User: The target is protein YffB from Alphaproteobacteria: MVTLYGIKNCDTMKKAWSWLDAHEISYTFHDYRVSGIDKPKLEAWCRELGWEKVLNKGSTTFRELPEADRQGLDEKKAIALMLAQPTMIKRPVLDLGDRRILAFKPDVYAAAFSRAR

The starting antibody Fv, numbered sequentially along each chain, is: VH: EVQLVQSGAEVKKPGESLKISCKGSGYDSKLRSIGWVRQMPGKGLEWMGIIFPAQSLIRYSPSFQGQVTISADKSITTAYLQWSSLKASDTAMYYCARVEVRYGFPLFALWGQGTLVTVSS VL: DIVMTQTPLSSPVTLGQPASISCRSSQSLLGFFGVNFLSWLQQRPGQPPRLLIYEASKRASGVPDRFSGSGAGTDFTLKISRVEAEDVGVYYCMQYEQGPGTFGGGTKVEIK

Here is the predicted structure of the unmutated complex.
């Protein structure tokens, strides 16, 4: 099962799902704003990818946090922040089942689906 | 222009095997996603399953899971629908359709001409 | 499974008059992107099905503008503004949001 995670009103997201559609990839879309994110899943992503890559410090949501909330970041604090406000999670995240791909790059997506077993 | 050309009509007996084909032609040289649809005589349409070659994925309707095999040969841009042992109740028209993916979901955009399969003793 | 219920089962129509076909789904077809995942197919006598309308209201390539789709959620309508002889056939609604698509039972349009 392929799942695309993110938010729908984002130019990078539109590029990602347009690429997936044009390449005939069947996928489900998970909107962080509608469904949030489940804690075990976010923890697994942070173990796989590193919390620093998963947390979007560039998001408006993160930049508007109180200064105390932005200081002393570690994995536990980053996860707590992202659970409370999932718009601070990087987008898109493409979940292939066995691994995740952060951000959209056409060549990276193409490599992911051109596999031989 | 892209076309889907299906193999010719078949007359078979119960218990026999059968493999029918759906071949893409025209300017598109890659095998695309293909869905299979059954239409029993005088009846409506029933979705059977879809093959997504880009994902190496086959999705069957629950009613057809284990009843037929969907497959493809990318080298000749052909999809197949196969029975190991036909029943009289398999008598029907079978359509293939090229699937376009829109927002992650299949859309049956272009249809083949159909293959009539008649199974009788 | 999403059940698709079409009415009427048969629609005899005087040539040049409008026709209207209803489709109701057992669950909302309003999808994630604000898109309703409902299509309408036409099957002329002796021919394969043909895509007419997708995403509830968008006409497929080559479909005349006398065909229009409307509706949202669970209630959808296909309208033919002026029925022509070539419009005779069976019309199916189809959902394609949940699992494999499911079809309505069909509505036969014929000239009386």
């Amino acid at each position: 099962m392929v799942t695309l995670y993110g938010i729908k009103n984002c130019d990078t997201m539109k590029k990602a799902w347009s690429w997936l559609d044009a390449h005939e990839i069947s996928y489900t879309f998970h909107d962080y704003r509608v469904s949030g994110i489940d804690k075990p899943k976010l923890e697994a992503w942070c173990r796989e990818l590193g919390w620093e890559k998963v947390l979007n410090k560039g998001s408006t949501t993160f930049r508007e946090l109180p200064e105390a909330d932005r200081q002393g970041l570690d994995e536990k604090k980053a996860i707590a922040l992202m659970l409370a406000q999932p718009t601070m999670i990087k987008r898109p995240v493409l979940d292939l089942g066995d691994r995740r791909i952060l951000a959209f790059k056409p060549d990276v997506y193409a490599a992911a689906f051109s596999r031989a077993r | 222009e892209v076309q889907l050309v299906q193999s010719g009509a078949e007359v078979k007996k119960p218990g026999e095997s059968l493999k029918i084909s759906c071949k893409g032609s025209g300017y598109d040289s890659k095998l695309r996603s293909i869905g299979w649809v059954r239409q029993m005589p005088g009846k409506g349409l029933e979705w059977m399953g879809i093959i997504f070659p880009a994902q190496s994925l086959i999705r069957y309707s629950p009613s057809f899971q284990g009843q037929v095999t969907i497959s493809a040969d990318k080298s000749i841009t052909t999809a197949y629908l196969q029975w190991s042992s036909l029943k009289a109740s398999d008598t029907a028209m079978y359509y293939c359709a090229r699937v376009e993916v829109r927002y992650g979901f299949p859309l049956f955009a272009l249809w083949g001409q159909g293959t009539l399969v008649t199974v009788s003793s | 499974d999403i059940v698709m219920t079409q009415t009427p089962l048969s629609s005899p129509v005087t040539l040049g008059q409008p026709a209207s076909i209803s489709c109701r789904s057992s669950q909302s077809l309003l999808g994630f992107f604000g898109v309703n995942f409902l299509s309408w197919l036409q099957q002329r006598p002796g021919q394969p099905p043909r895509l007419l309308i997708y995403e509830a209201s968008k006409r497929a390539s080559g479909v005349p503008d006398r065909f229009s789709g409307s509706g949202a959620g669970t209630d959808f309508t296909l309208k033919i503004s002026r029925v022509e002889a070539e419009d005779v056939g069976v019309y199916y609604c189809m959902q394609y949001e949940q699992g494999p698509g499911t079809f309505g039972g069909g509505t036969k349009v014929e000239i009386k």

Advisor: All structures and outcomes here are computational predictions judged at the binding interface, not measurements.

User: The first step is light-chain F32G, removing a ring that rests against target F29. Would this variant bind better or worse than the starting sequence?

Advisor: Worse, by prediction. The variant has no reliable pose, so its contacts are unknown. Losing the contact with target F29 may matter in this particular background.

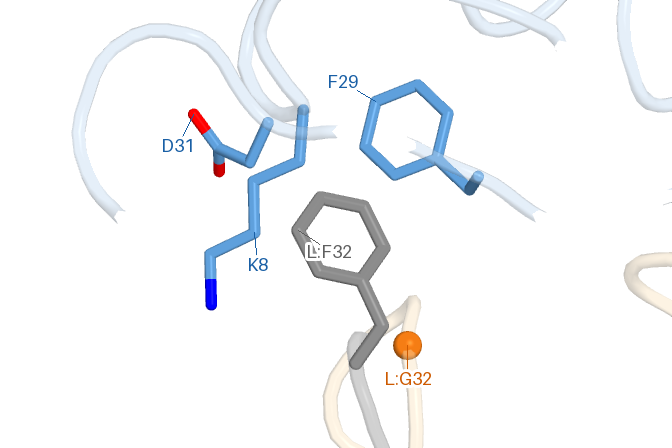
Light-chain F32G is overlaid on the parent pose near target K8, F29 and D31, with the old side chain gray, the new one orange and target residues blue. Each close-up shows one of several predicted models, with close polar atoms joined by dashes; some don't hold up in repeat predictions, and the text doesn't count them.

User: Next come heavy-chain A54I, V101Y and G104K. A54 grazes target H23, E24, I25 and F113, V101 lies against target D21 and E24, and the G104 backbone hydrogen-bonds to target D21 and Y27. What do these substitutions do to affinity?

Advisor: They reduce predicted affinity, so the parent sequence stays. No dependable pose emerges. Larger side chains may crowd the interface, but none can be blamed individually.

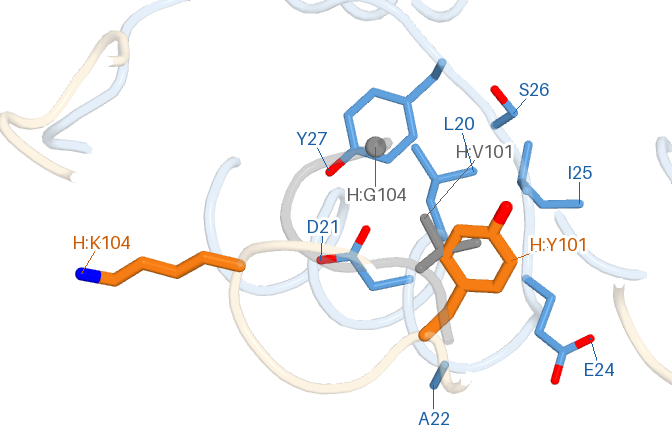
Heavy-chain G104K and V101Y are overlaid on the parent pose near target D21, E24 and Y27.

User: Heavy-chain F105, in CDR-H3, has no consistent target contact. Is F105R tolerated without loss of affinity?

Advisor: Yes, and predicted affinity even improves greatly, making this the parent sequence. The arginine hydrogen-bonds to the backbone of target Y27. The heavy-chain G104 backbone also gains a bond to target S26, and light-chain F33 now meets target Y27. Arginine can donate hydrogen bonds where a phenyl ring cannot, which probably helps seat the loop.

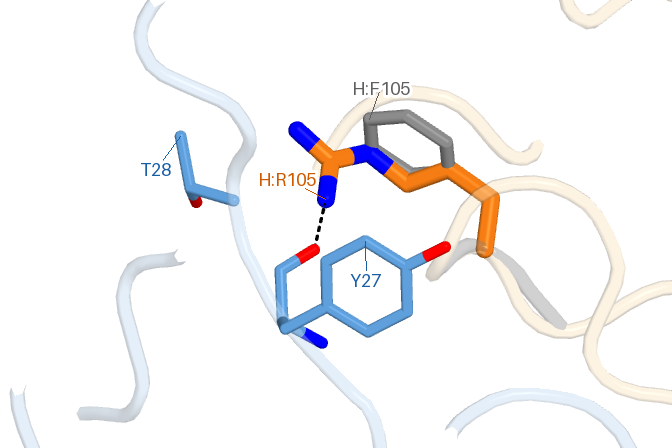
Heavy-chain F105R is shown with target Y27 and T28.

User: Heavy-chain Y103 hydrogen-bonds through its backbone to target D21. Does Y103H represent an improvement in binding?

Advisor: No, a predicted regression, and it is dropped. Histidine keeps the same backbone bond, so the contacts do not explain the loss.

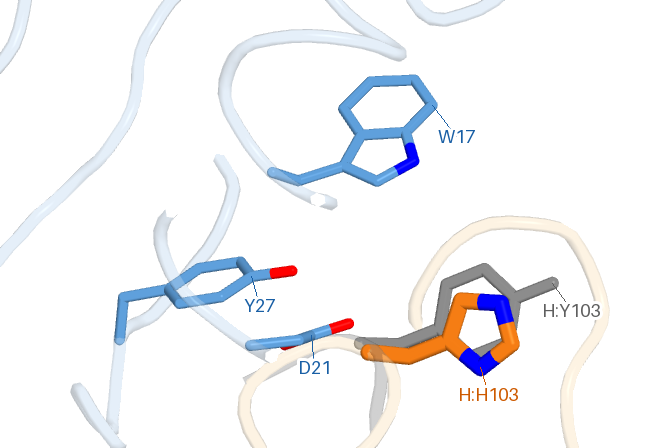
Heavy-chain Y103H is shown with target W17, D21 and Y27.

User: Heavy-chain S33 hydrogen-bonds to target E24 through both side chain and backbone, while the heavy-chain G104 backbone bonds to target D21, S26 and Y27. Would S33I with G104A bind better or worse than the parent sequence?

Advisor: Far worse in the prediction, with no trustworthy pose. Isoleucine lacks serine's hydroxyl, and even a methyl group may be too much where glycine approaches so closely. Either could be responsible.

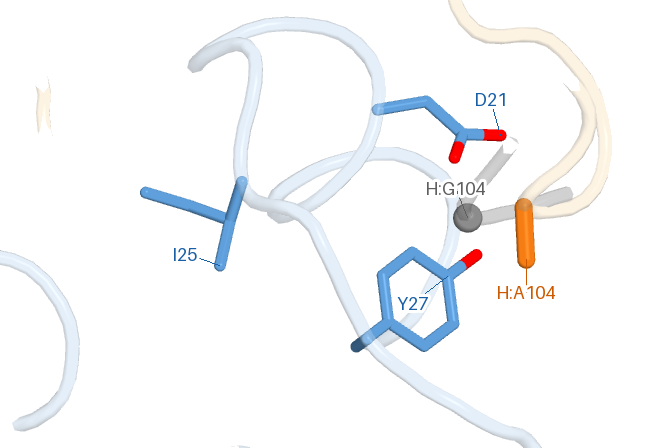
Heavy-chain G104A is shown with target D21, I25 and Y27.

User: The next step combines heavy-chain V101I, R102I and R105F. V101 contacts target D21 and E24, R102 brushes target D21, and R105 bonds to the target Y27 backbone. What happens to affinity?

Advisor: It is predicted to fall sharply, and the complex cannot be placed reliably. Giving up the R105 bond is a plausible contributor, as is removing two positive charges from a loop near acidic target residues.

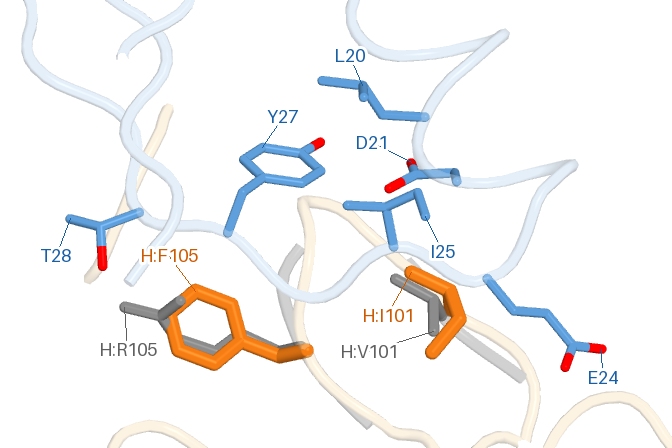
Heavy-chain V101I and R105F are overlaid on the parent pose near target D21, E24, Y27 and T28.

User: Are heavy-chain S56D and G104W tolerated together with light-chain G34E? S56 lies against target R117, G104 makes its backbone bonds to target D21, S26 and Y27, and G34 just reaches target K8.

Advisor: No, much of the predicted affinity is lost. The new acids look complementary to target R117 and K8, but there is no credible pose to support those pairings. Tryptophan in place of the close-fitting glycine is a likely problem, though it is not tested alone.

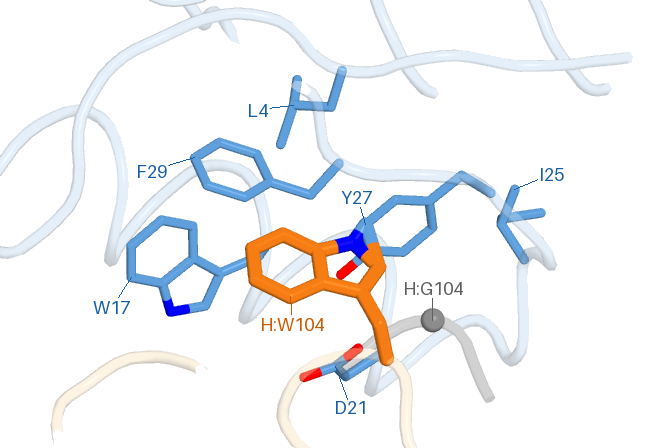
Heavy-chain G104W is shown with target W17, D21, I25 and Y27.

User: Heavy-chain R32 rests against target E24 and forms a salt bridge with it, while light-chain G34 grazes target K8. Does R32S with G34W improve binding?

Advisor: No, it is a large predicted regression. The serine hardly reaches target E24. The tryptophan settles against target K8, and light-chain F32 picks up target T28. The added packing may fail to repay the lost salt bridge, or the light-chain loop may need its glycine.

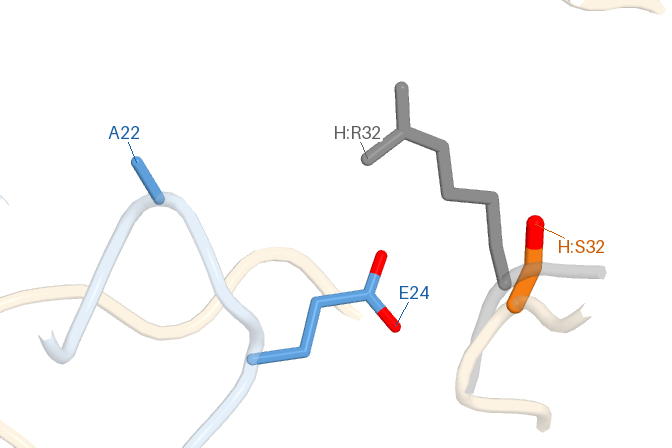
Heavy-chain R32S is shown with target A22 and E24.

User: Heavy-chain F52 contacts target S26, and light-chain F33 sits against target W17, Y27 and F29. Would F52L with F33Y bind better or worse than the parent sequence?

Advisor: Better, by prediction, and both substitutions are carried forward. The leucine keeps the contact with target S26, while the tyrosine lies against target K8 and W17. Light-chain F32 gains target W17 and Y27, heavy-chain V101 gains target I25, and heavy-chain R32 loosens from target E24. The interface may be settling into a better fit, but neither substitution can take sole credit.

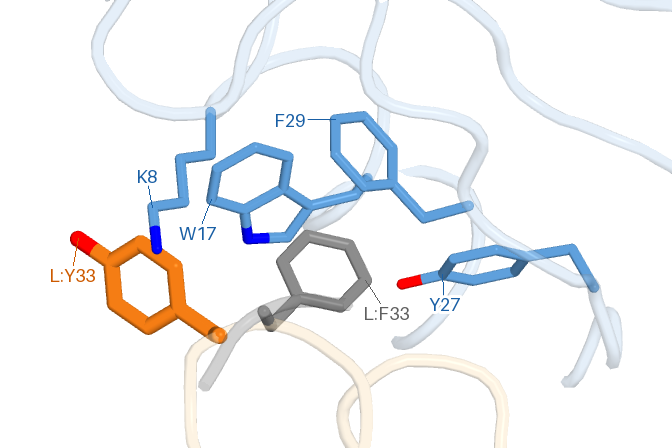
Light-chain F33Y is shown with target K8, W17, Y27 and F29.

User: What does heavy-chain V101I with light-chain F32G and A60F do to affinity? V101 touches target D21, E24 and I25, F32 touches target W17, Y27 and F29, and A60 has no stable contact.

Advisor: It leaves predicted affinity about the same, so the parent sequence stays. The isoleucine adds target S26, the glycine only skims target K8, F29 and D31, and light-chain F60 finds no lasting partner. Light-chain Y33 leaves target K8, packs against target Y27 and F29, and hydrogen-bonds to that Y27. It may be covering for the missing neighboring ring.

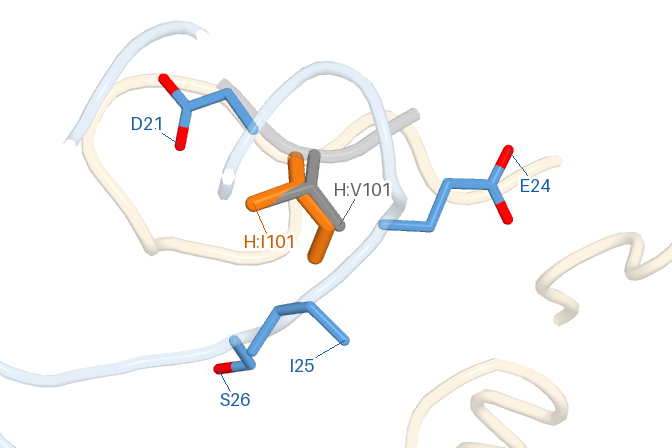
Heavy-chain V101I is shown with target D21, E24, I25 and S26.

User: Are heavy-chain R32Y, Q55N and Y103H tolerated? R32 now only brushes target E24. Q55 lies against target I25 and S26 and bonds to the latter's backbone, and the Y103 backbone bonds to target D21.

Advisor: No, computed affinity drops steeply, with no reliable pose. Y103H is already unfavorable alone, and the shorter asparagine may fall short of target S26, but each substitution's share is unknown.

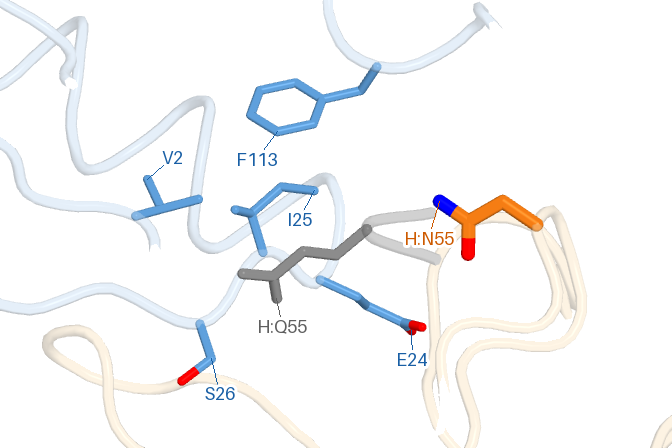
Heavy-chain Q55N is overlaid on the parent pose near target E24, I25 and S26.

User: Do light-chain F32G, Y33F and G99I represent an improvement? F32 contacts target W17, Y27 and F29, Y33 contacts target K8 and W17, and G99 has no regular partner.

Advisor: Yes, a predicted improvement, and this becomes the parent sequence. Light-chain F33 packs against target W17, Y27 and F29, and its backbone hydrogen-bonds to target K8. The new glycine grazes target F29 and D31, and the isoleucine just reaches target S26. One well-placed ring seems enough for this aromatic patch here. Since F32G alone is unfavorable in the starting sequence, its effect apparently depends on the surrounding residues, and the gain belongs to the combination.

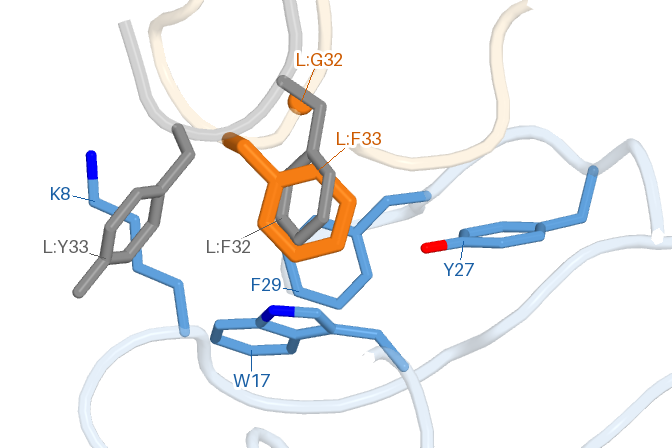
Light-chain Y33F and F32G are shown with target K8, W17, Y27 and F29.

User: Heavy-chain V101 rests on target D21, E24 and I25, and heavy-chain R105 bonds to the target Y27 backbone. Would V101I with R105G bind better or worse?

Advisor: Far worse, according to the prediction, which yields no dependable pose. V101I appears in an earlier neutral combination, so losing the arginine is the likelier cause.

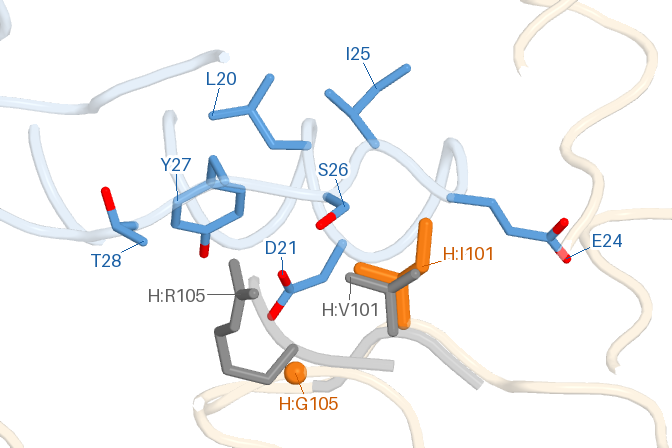
Heavy-chain V101I and R105G are overlaid on the parent pose near target D21, E24, I25 and Y27.

User: What does heavy-chain S33N with light-chain F33V and G34E do to affinity? S33 hydrogen-bonds to target E24. F33 covers target W17, Y27 and F29 and bonds through its backbone to target K8, which G34 grazes.

Advisor: It greatly reduces predicted affinity. The asparagine bonds to the target E24 backbone in place of serine's bonds. The valine keeps only target W17 and F29, and heavy-chain L52 loses target S26. There are gains too: the glutamate packs and forms a salt bridge with target K8, heavy-chain R32 pairs with target E24, and heavy-chain S56 bonds to the target R117 backbone. Added charge pairs apparently cannot offset the disrupted fit.

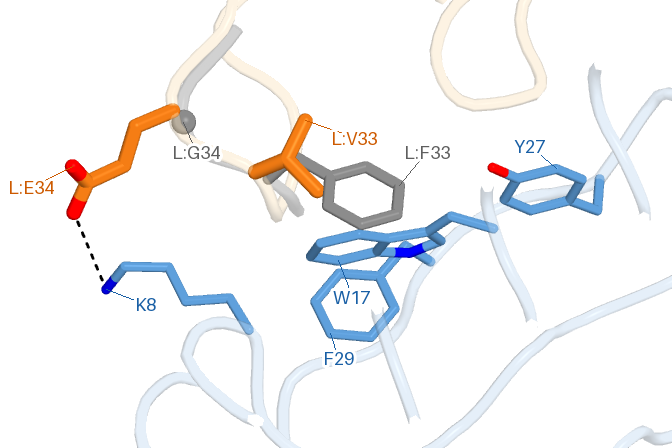
Light-chain F33V and G34E are shown with target K8, W17, Y27 and F29.

User: Heavy-chain P53 lightly touches target R117, and the heavy-chain G104 backbone bonds to target D21 and Y27. Is P53W with G104Y tolerated?

Advisor: No, the expected loss of affinity is large, and the pose is unresolved. That fits the other glycine replacements at this position, although removing the proline could also reshape CDR-H2.

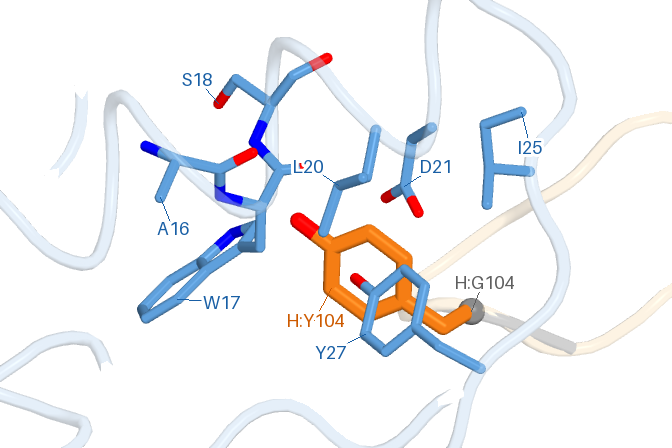
Heavy-chain G104Y is overlaid on the parent pose near target W17, L20, D21 and Y27.

User: Do heavy-chain Q55Y and V101Y with light-chain F33Y improve binding? Q55 contacts target I25 and S26, bonding to the S26 backbone. V101 touches target D21, E24 and I25, and F33 engages target K8, W17, Y27 and F29.

Advisor: No, modelled binding regresses. Heavy-chain Y55 lies against target H23 and I25 and bonds to the H23 backbone instead. Heavy-chain Y101 keeps valine's partners, while light-chain Y33 adds packing against target K8 but loses target Y27. Heavy-chain R105 gains a bond to target T28, but heavy-chain L52 loses target S26 and heavy-chain G104 loses a backbone bond to target Y27. A looser hold on target S26 and Y27 may explain the decline.

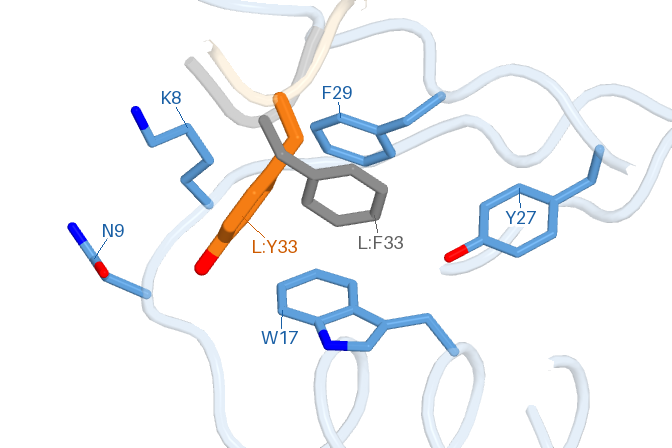
Light-chain F33Y is shown with target K8, N9, W17, Y27 and F29.

User: What does light-chain F33D alone do to affinity? The ring sits against target W17, Y27 and F29, and the backbone bonds to target K8.

Advisor: It reduces predicted affinity severely. The aspartate retains only target F29, and heavy-chain R105 loses its bond to the target Y27 backbone. A small charged group is probably a poor match for this aromatic surface, and the disturbance seems to spread to the heavy chain.

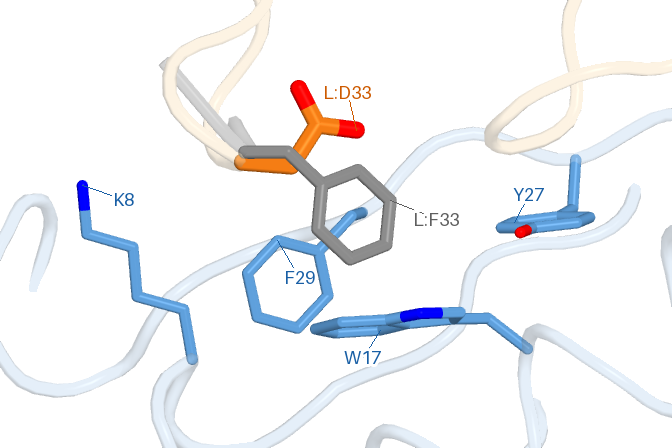
Light-chain F33D is shown with target K8, W17, Y27 and F29.

User: Which sequence comes out best overall?

Advisor: The one carrying heavy-chain F52L and F105R with light-chain F32G and G99I, light-chain position 33 having returned to phenylalanine. It is predicted to bind far better than the start, with a confidently modelled interface: VH: EVQLVQSGAEVKKPGESLKISCKGSGYDSKLRSIGWVRQMPGKGLEWMGIILPAQSLIRYSPSFQGQVTISADKSITTAYLQWSSLKASDTAMYYCARVEVRYGRPLFALWGQGTLVTVSS VL: DIVMTQTPLSSPVTLGQPASISCRSSQSLLGGFGVNFLSWLQQRPGQPPRLLIYEASKRASGVPDRFSGSGAGTDFTLKISRVEAEDVGVYYCMQYEQIPGTFGGGTKVEIK

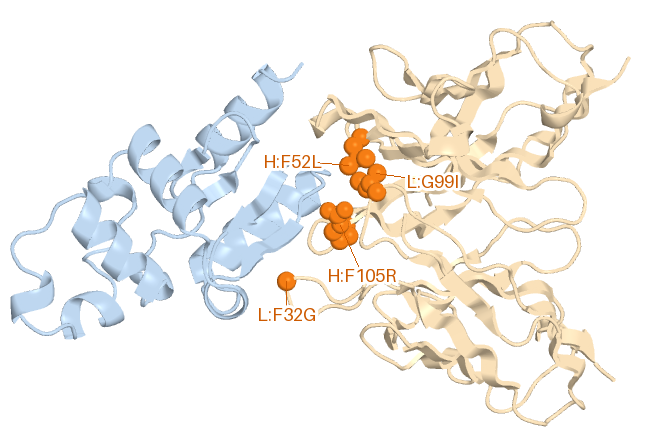
The whole final complex is shown with the target pale blue, the binder pale orange and the side chains that differ from the start as orange spheres.

User: What does this target want from a binder?

Advisor: The predictions favor hydrogen bonds along the target stretch from D21 to Y27, with aromatic packing beside it. In CDR-H3, that means arginine at heavy-chain 105 to reach the target Y27 backbone, the clearest single gain. Heavy-chain Y103 and G104 bond through their backbones to target D21, and the glycine also to target Y27. Heavy-chain V101 supplies compact packing alongside.

They also favor a small hydroxyl at heavy-chain 33 for target E24, and heavy-chain Q55 and L52 around target S26. Light-chain 33 does best with an aromatic ring against target W17, Y27 and F29, phenylalanine in the best design, while the ring at light-chain 32 is dispensable only in some backgrounds.

The predictions argue against losing heavy-chain R105, placing histidine at heavy-chain 103, or putting a small or acidic residue at light-chain 33. Every variant replacing heavy-chain G104, heavy-chain S33 or light-chain G34 also fares worse, though always alongside other substitutions. Extra contacts at the edge, even salt bridges, are not expected to make up for disturbing the central ones.